Designing a minibinder against a bacterial CheW-like domain-containing protein

The site on this bacterial CheW-like domain-containing protein posed a problem of mixed chemistry. Leucine, isoleucine, valine and methionine side chains lay among aspartates, lysines and an arginine, so a binder had to cover nonpolar surface while accommodating charges of both signs.

The target sequence was: MKMLFNKIYLLLKFDDRYLLLPQSDIELVETTSAFSRYELEEVMTFNLNKDLLIQPNSKKSNYIVLFKVELIALLCEEVENIKCEEIDVQELSSVMKLSKSPVTHLAIYKDQIACVSNSKALVKYLLEL

The starting design, a helical minibinder of 84 residues, was: MSKKNKKILKRMKKFSEEELYEAFSQLMDIFGPNNPEGKEDMKEVEDFMENGEEIDEEGEDLLEMLLNLAEAIKKRRKKKKKKK

This is the structural model for those sequences.
């Protein structure tokens, strides 16, 4: 098997939407107030709306999630660790794979559909590669 | 109507109309705005659900995903209620 099994995901909340990322892709998670003290000006931060579209950073967010690859971070309202046993990950149908979306899978968390991505797919999406 | 289509219709009957449309609504909310080509396939799925018209292989894949999502939601709700 070429890809390692993901035991833990980070669940990020944007408006009414959940996004799951493998914990192994994440360098750190901090509150936005604590992170501002780091003075890391080289980090590109992105804010996403419920449709995973980039929006201005004028919206208040409580947490910043920094990727291990690239100095790129996401802003979100909430973040928590989720064990893989708490979700049901589903493969995308062929129709959904043709979109320019960063979403790689869907998952059920509790009783809602959440998007699943990873840092590689998100970096490609956010940098328009 | 293909054998695959008939199996899908049979599986759909294991769900209430509300369960199917809830999963469908969530899926459309997530993918509809950002996937214009998927809108046609979603319409074909909706027509199959309403009228039993035939769908192609791509529509079958999409409908299978929808049914898997609906099933997972139903299982999670059942599990949640029993833990209370």
């Amino acid at each position: 098997m070429k890809m390692l099994f993901n035991k833990i995901y980070l669940l990020l909340k944007f408006d009414d939407r959940y996004l799951l990322l493998p914990q192994s892709d994440i360098e750190l998670v901090e509150t936005t107030s604590a992170f501002s003290r780091y003075e890391l000006e080289e980090v590109m931060t992105f804010n996403l709306n419920k449709d995973l579209l980039i929006q201005p950073n004028s919206k208040k967010s409580n947490y910043i999630v920094l990727f291990k690859v690239e100095l790129i971070a996401l802003l979100c309202e909430e973040v928590e660790n989720i064990k893989c046993e708490e979700i049901d990950v589903q493969e995308l149908s062929s129709v959904m794979k043709l979109s320019k979306s960063p979403v790689t899978h869907l998952a059920i968390y509790k009783d809602q559909i959440a998007c699943v991505s990873n840092s590689k797919a998100l970096v490609k999406y956010l940098l328009e590669l | 109507m293909s054998k695959k289509n008939k199996k899908i219709l049979k599986r759909m009957k294991k769900f209430s109309e509300e369960e199917l449309y809830e999963a469908f609504s969530q899926l459309m909310d997530i993918f509809g705005p950002n996937n214009p080509e998927g809108k046609e396939d979603m319409k074909e799925v909706e027509d199959f659900m309403e009228n039993g018209e035939e769908i192609d292989e791509e529509g079958e894949d999409l409908l299978e995903m929808l049914l898997n999502l609906a099933e997972a939601i139903k299982k999670r709700r059942k599990k949640k209620k029993k833990k209370k």

All structures and binding outcomes described here were computed predictions, and none was measured experimentally. Each candidate was made from the best design so far, called the reference, and compared with it.

1. Changing binder proline 33 to lysine and leucine 62 to alanine was predicted to be damaging. Pro33, in a loop, had rested against target Asp51, whereas the lysine brought a positive charge close to target Lys50. In helix 4, the alanine gave up the leucine's packing on target Met96 and only grazed Ser93 and Val95. Repulsion, lost packing or both could have been responsible.

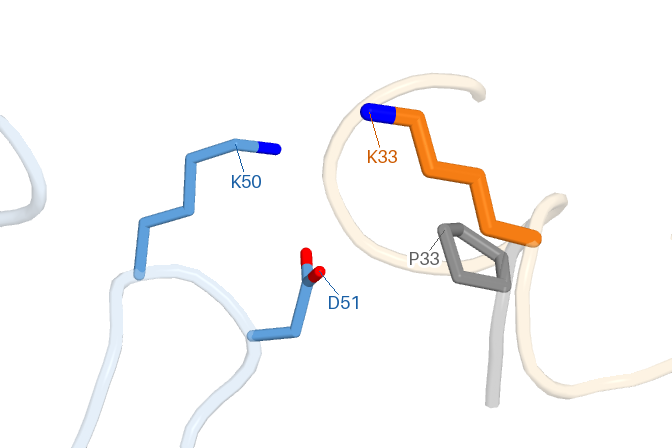
Binder proline 33 to lysine, with the old side chain in gray, the new one in orange, and target Lys50 and Asp51 in blue. Here and below, any dashes link polar atoms that lie close in one sampled model; a bond that most other predictions lack is treated as absent in the text.

2. Isoleucine 30 to aspartate, together with methionine 65 to serine, was predicted to be severely damaging. In helix 2, Ile30 had packed against target Arg17 and Ile113, while Met65 in helix 4 had covered target Leu92, Ser93, Met96 and Leu106. The candidate could not be placed reliably on the target. Small polar groups probably suited this largely nonpolar surface poorly, although the two effects could not be separated.

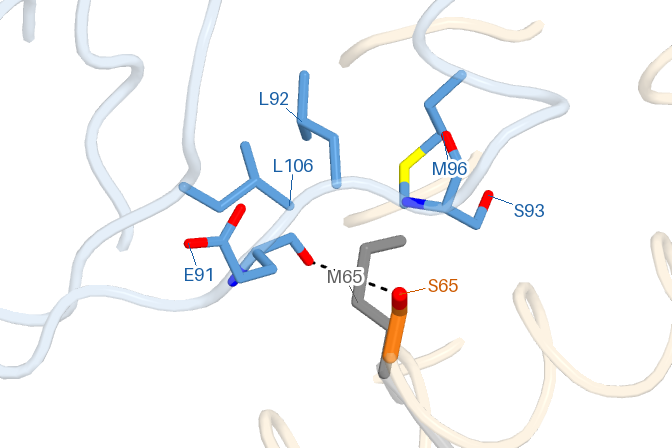
Binder methionine 65 to serine, with target Leu92, Ser93, Met96 and Leu106.

3. The prediction for glutamine 26 to glutamate, in helix 2, was that it would be damaging. The glutamine had made a hydrogen bond to the backbone of target Ile113. Glutamate still lay against that residue but lost the bond and formed a salt bridge with target Arg17, while binder Asp29 lost its own bridge to the arginine. The substitution seemed to sacrifice a hydrogen bond merely to exchange one ion pair for another.

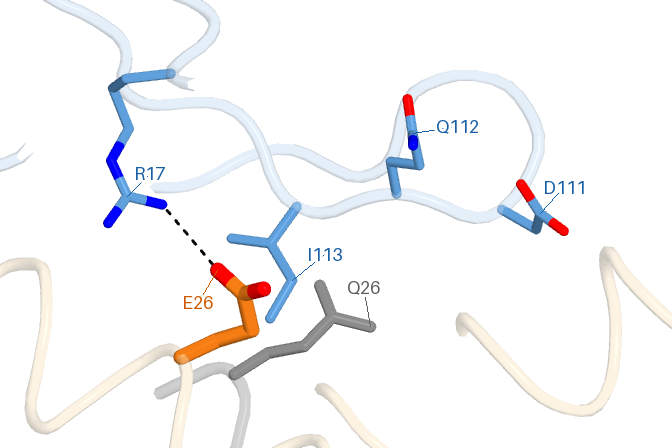
Binder glutamine 26 to glutamate, near target Arg17, Gln112 and Ile113.

4. Isoleucine 30 to tryptophan was predicted to be damaging. The ring lay on target Met96 and Leu106, whereas the isoleucine had met Arg17 and Ile113. Binder Phe31, Met65 and Leu69 lost their contacts with target Leu106, Leu92 and Gln90, respectively. This suggested that the large ring found room at its neighbours' expense, and that nonpolar character alone was insufficient here.

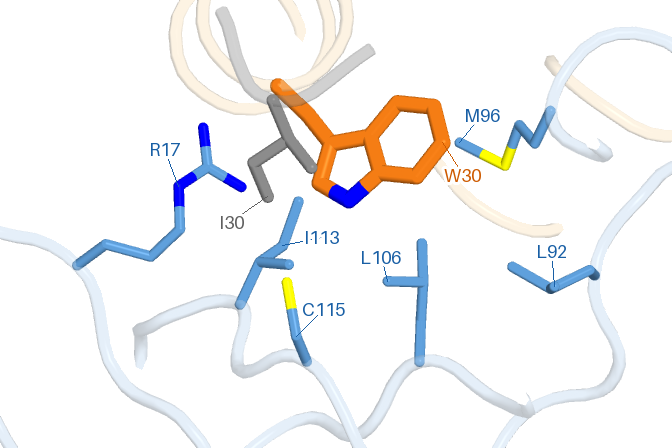
Binder isoleucine 30 to tryptophan, among target Arg17, Met96, Leu106 and Ile113.

5. In the binder loop, asparagine 34 to leucine was predicted to be tolerated, with no clear change, and the starting design remained the reference. A hydrogen bond to the backbone of target Asp51 gave way to packing against target Leu52. The new nonpolar contact may have roughly repaid the lost polar one.

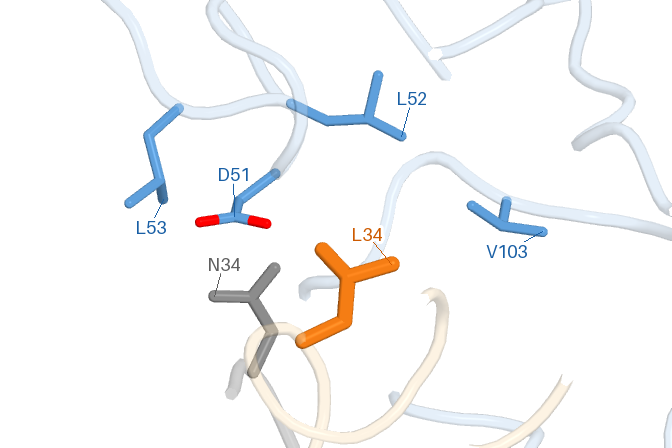
Binder asparagine 34 to leucine, beside target Asp51, Leu52 and Leu53.

6. Combining asparagine 34 to leucine with aspartate 41 to alanine was predicted to be tolerated but neutral, and neither was kept. This time Leu34 touched target Asp51, Leu52 and Ser101, and its backbone formed a hydrogen bond with target Ser99. In helix 3, Ala41 met target Val95 as the aspartate had, so the carboxylate appeared dispensable in this setting. The additional loop contacts brought no net predicted benefit.

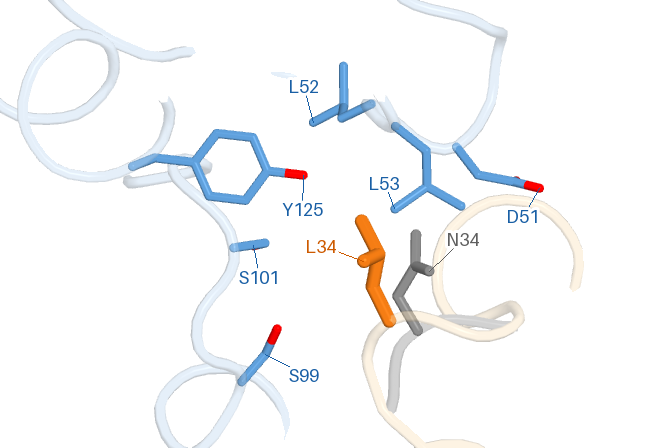
Binder asparagine 34 to leucine, with target Asp51, Leu52, Ser99 and Ser101.

7. Isoleucine 30 to glutamate was predicted to be severely damaging. Where the isoleucine had lain against target Arg17 and Ile113, no dependable bound arrangement emerged for the glutamate. An acid might have been expected to pair with the arginine, but the cost of putting a charge against nonpolar surface probably dominated. That reading also fitted the aspartate in candidate 2.

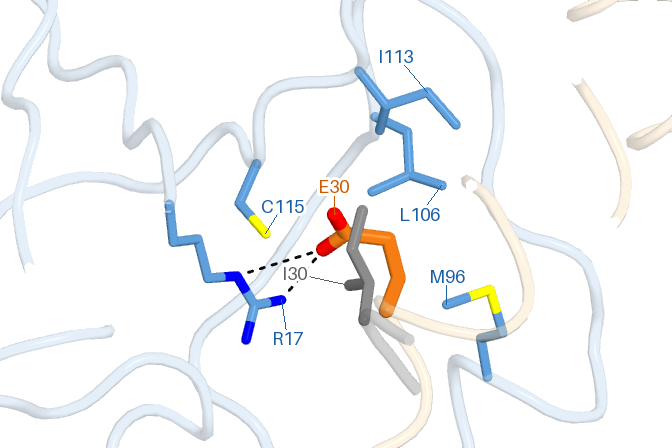
Binder isoleucine 30 to glutamate, with target Arg17, Leu106 and Ile113.

8. The candidate carrying glutamine 26 to phenylalanine and alanine 72 to tyrosine had a pairing predicted to be damaging. Phe26 spread over target Arg17, Leu106 and Ile113 but could not preserve the glutamine's hydrogen bond. In helix 4, Ala72 had fitted against target Asp88 and Ile108, and the tyrosine retained only Ile108. Binder Asp29 also came near the like charge of target Asp51, to which binder Asn34 lost its hydrogen bond. Any of these changes could have contributed.

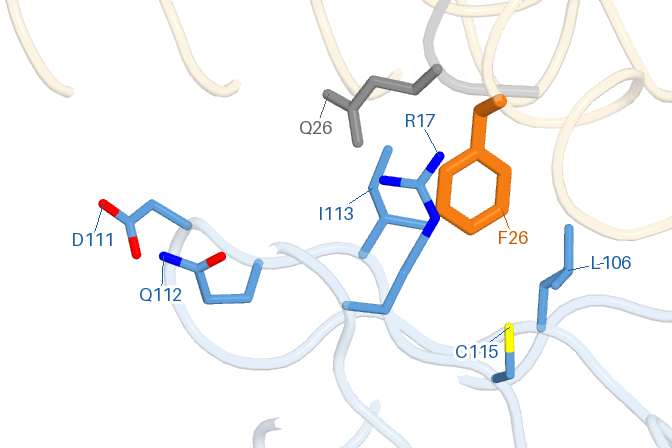
Binder glutamine 26 to phenylalanine, with target Arg17, Leu106 and Ile113.

9. Glutamine 26 to phenylalanine with leucine 62 to serine was predicted to be tolerated, finishing about level with the reference without replacing it. The ring made the same contacts as in candidate 8, and Ser62 traded packing on target Met96 for a hydrogen bond to target Ser93. The comparison cast suspicion on Tyr72 in the previous candidate, although the serine might instead have offset a cost of the phenylalanine.

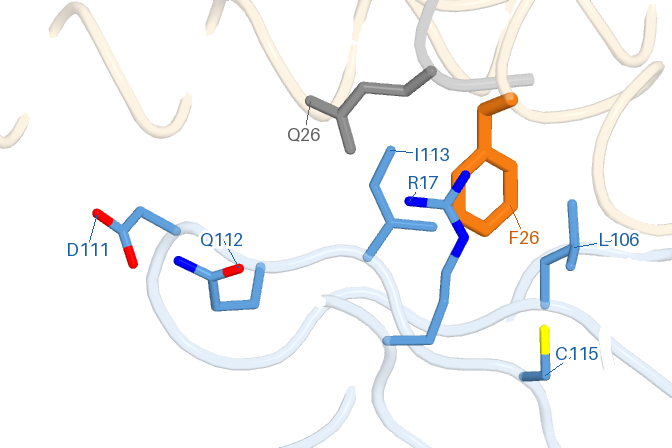
Binder glutamine 26 to phenylalanine, near target Arg17, Leu106, Ile113 and Cys115.

10. Asparagine 35 to histidine was predicted to be tolerated, making little difference, and was not adopted. This loop residue had only brushed target Val95 and Met96, and the histidine was similarly marginal beside target Ser101. Presumably neither side chain was engaged enough to matter.

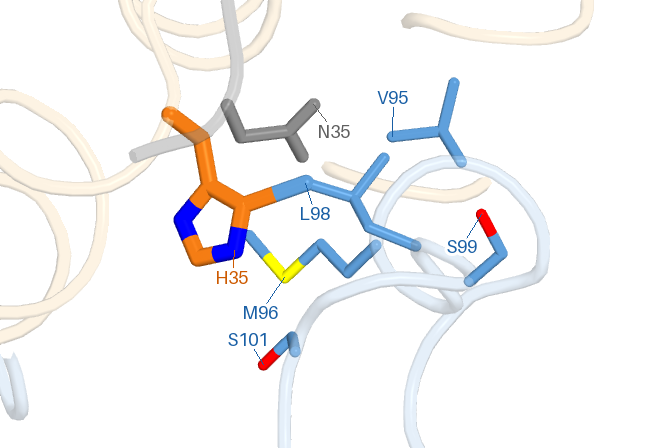
Binder asparagine 35 to histidine, with target Val95, Met96 and Ser101.

11. In helix 3, glycine 38 to serine and methionine 42 to isoleucine were together predicted to be severely damaging. Gly38 had skimmed target Val95, and Met42 had rested on target Met96. The candidate's placement was too uncertain for new contacts to explain the result. Added bulk at the glycine and the exchange of a flexible methionine for a shorter, branched residue were both plausible causes.

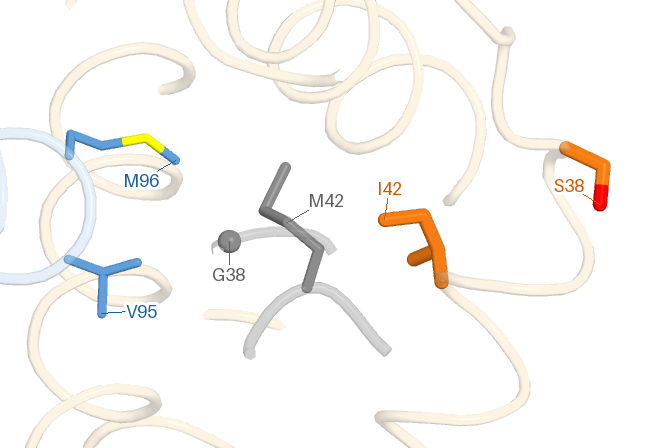
Binder glycine 38 to serine and methionine 42 to isoleucine, laid onto the earlier design's pose beside target Val95 and Met96.

12. Changing leucine 62 to tyrosine and arginine 77 to tyrosine, both in helix 4, was predicted to be damaging. Tyr62 kept the contact with target Met96. Arg77 had lain against target Asp111 and formed a salt bridge with it, but Tyr77 found no stable partner. The missing ion pair was the most visible explanation, though a cost from the ring at position 62 could not be excluded.

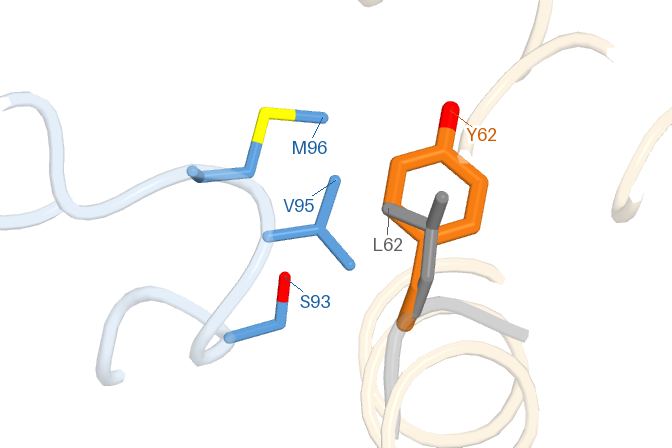
Binder leucine 62 to tyrosine, with target Ser93, Val95 and Met96.

13. Proline 33 to glycine was predicted to be advantageous, and this candidate became the reference. Glycine scarcely reached target Asp51, on which the proline had rested, but the surrounding contacts rearranged. Binder Phe31 and Leu62 gained target Val95, and binder Asn34 gained target Leu53. In exchange, Phe31 left target Leu106, Asn34 lost its hydrogen bond to target Asp51, and binder Asp41 left target Val95. Removing the backbone constraint of proline may have let the loop and its neighbours settle more comfortably.

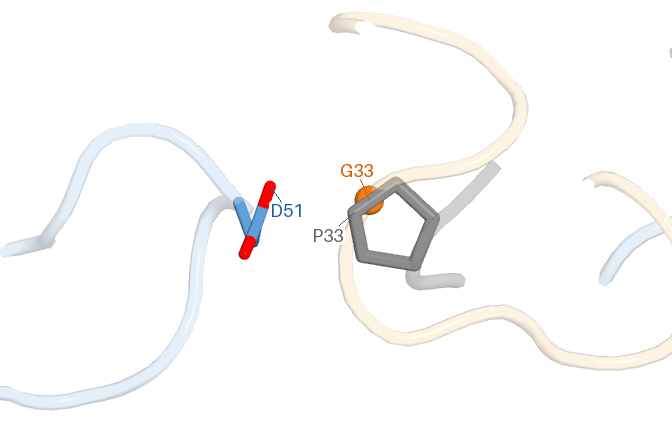
Binder proline 33 to glycine, beside target Asp51.

14. On the Gly33 reference, leucine 27 to phenylalanine was predicted to be severely damaging. This helix 2 leucine had made only glancing contact with target Met96, Leu106 and Ile113, and the ring packed against the first two. However, binder Asp29 lost a salt bridge to target Lys50, and the newly gained contacts of binder Phe31 and Asn34 disappeared. The larger residue may have wedged the surfaces apart or disturbed the binder's own packing.

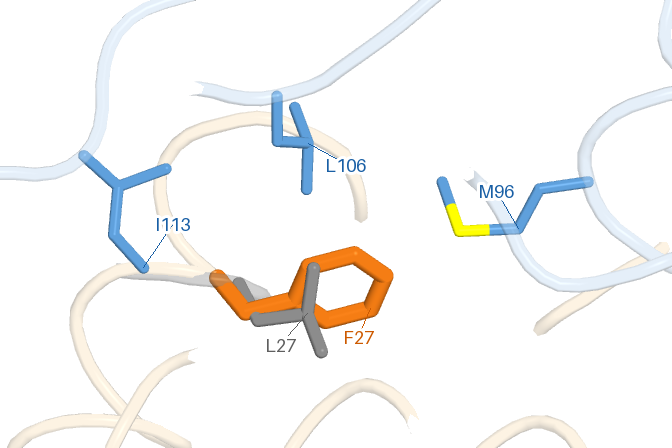
Binder leucine 27 to phenylalanine, with target Met96, Leu106 and Ile113.

15. Leucine 69 to arginine, in helix 4, was predicted to be severely damaging. The leucine had nestled among target Gln90, Leu106, Ile108 and Ile113, and with arginine no trustworthy complex was obtained. A long, charged side chain would probably have had to shed water in this mostly nonpolar patch without adequate compensation.

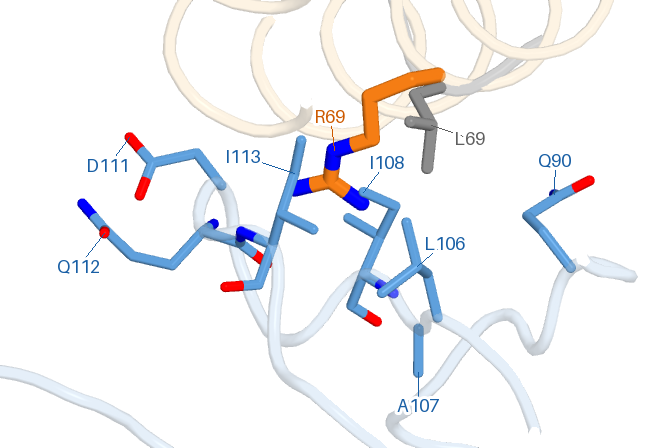
Binder leucine 69 to arginine, laid onto the earlier design's pose among target Gln90, Leu106, Ile108 and Ile113.

16. Alanine 23 to threonine and arginine 76 to tyrosine were jointly predicted to be advantageous, and both joined Gly33 in the reference. In helix 2, Thr23 only grazed target Ile113, as the alanine had. In helix 4, Arg76 had bridged to target Asp88 and made hydrogen bonds to the backbone of target Glu85, Glu86 and Ile87, whereas the tyrosine lay against target Lys110 and Asp111. Ring packing may have been worth more than polar bonds that competed with water, but neither substitution was tested alone.

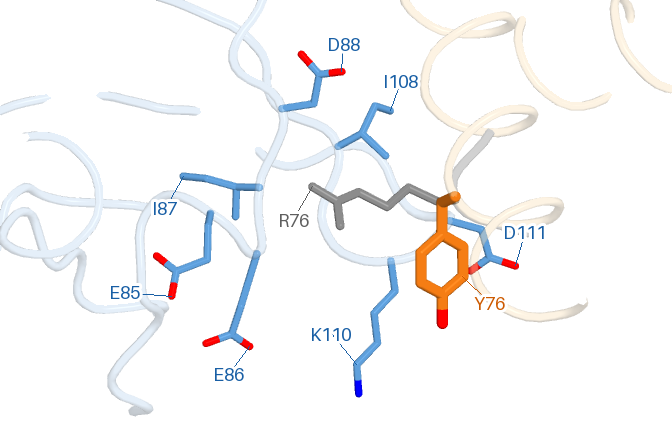
Binder arginine 76 to tyrosine, with target Glu86, Asp88, Lys110 and Asp111.

17. Glycine 33 to lysine was predicted to be damaging relative to this new reference. In place of glycine's faint contact with target Asp51, the lysine put its charge near target Lys50, and the backbone of binder Asp29 lost a hydrogen bond to target Arg17. The same meeting of positive charges had occurred in candidate 1, making repulsion a reasonable inference, perhaps compounded by reduced loop freedom.

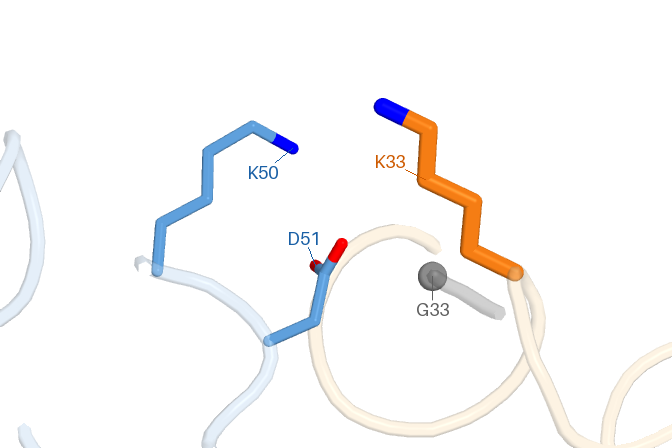
Binder glycine 33 to lysine, beside target Lys50 and Asp51.

18. Pairing aspartate 29 to serine with alanine 72 to isoleucine was predicted to be damaging. From helix 2, Asp29 had formed salt bridges with target Arg17 and Lys50, while the serine offered only a hydrogen bond to Arg17. Ile72 kept the alanine's contacts with target Asp88 and Ile108 and added Gln90. Lost charge pairing may have outweighed the extra packing, or bulk at position 72 may itself have been unwelcome, as candidate 8 had hinted.

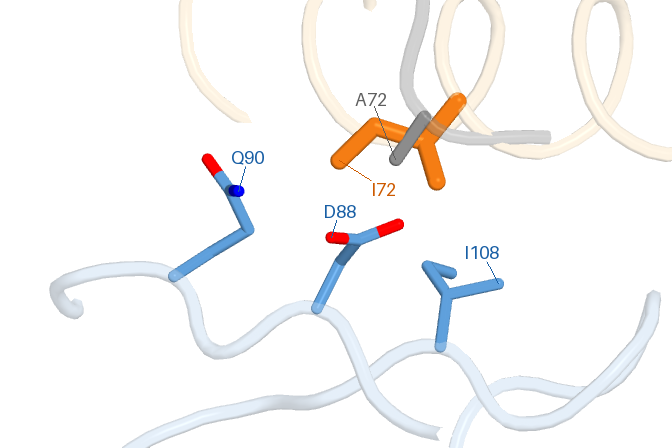
Binder alanine 72 to isoleucine, with target Asp88, Gln90 and Ile108.

19. Leucine 62 to serine with tyrosine 76 to glutamine was predicted to be severely damaging. Ser62 replaced packing on target Ser93 and Val95 with a hydrogen bond to Ser93. Gln76 gave up the ring's packing, touched target Ile108, and bonded to the backbone of target Ile108, Lys110 and Asp111. Binder Phe31 and Asn34 also lost contacts. The new hydrogen bonds apparently failed to replace the packing. Ser62 had been tolerated in candidate 9, which pointed toward position 76, but that was in a different background with a different partner substitution.

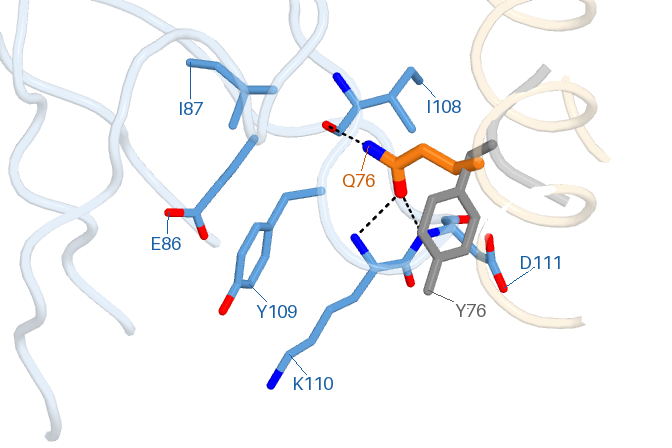
Binder tyrosine 76 to glutamine, with target Ile108, Lys110 and Asp111.

The best design overall was candidate 16, which carried alanine 23 to threonine, proline 33 to glycine and arginine 76 to tyrosine. It was predicted to improve on the start, and its interface was modelled with confidence.

Its sequence was: MSKKNKKILKRMKKFSEEELYETFSQLMDIFGGNNPEGKEDMKEVEDFMENGEEIDEEGEDLLEMLLNLAEAIKKYRKKKKKKK

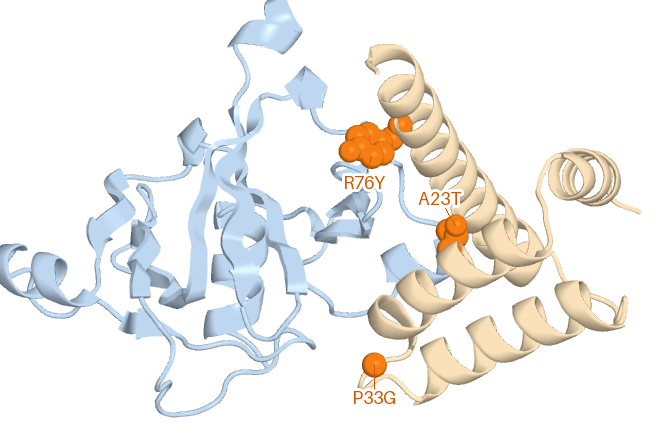
The whole final complex, with the target in pale blue, the binder in pale orange, and the side chains that differ from the start as orange spheres.

Taken together, the predictions favored a nonpolar centre made of suitably sized side chains. From binder helix 2, Ile30 covered target Ile113, and Phe31 covered target Val95 and Met96. From helix 4, Met65 and Leu69 spanned the target surface formed by Leu92, Met96, Leu106, Ile108 and Ile113, flanked by binder Leu62, Ala72 and Ile73. Around that centre, the favored design matched polar groups to specific partners: binder Gln26 to the backbone of target Ile113, binder Asp29 to target Arg17 and Lys50, and binder Arg77 to target Asp111. The predictions also preferred a flexible glycine at binder position 33, and tyrosine at 76 together with threonine at 23, while positions 34, 35 and 41 accepted the substitutions tried.

The predictions argued against charge at binder positions 30 and 69, an acid at 26, a lysine at 33 facing target Lys50, and large aromatic rings at 27 and 30. Less certainly, because the evidence came from paired substitutions, they favored keeping position 72 small and leaving Gly38, Met42 and Met65 intact. Extra contacts alone were a poor guide to predicted binding, which was best served by preserving the nonpolar fit and keeping complementary charges around it.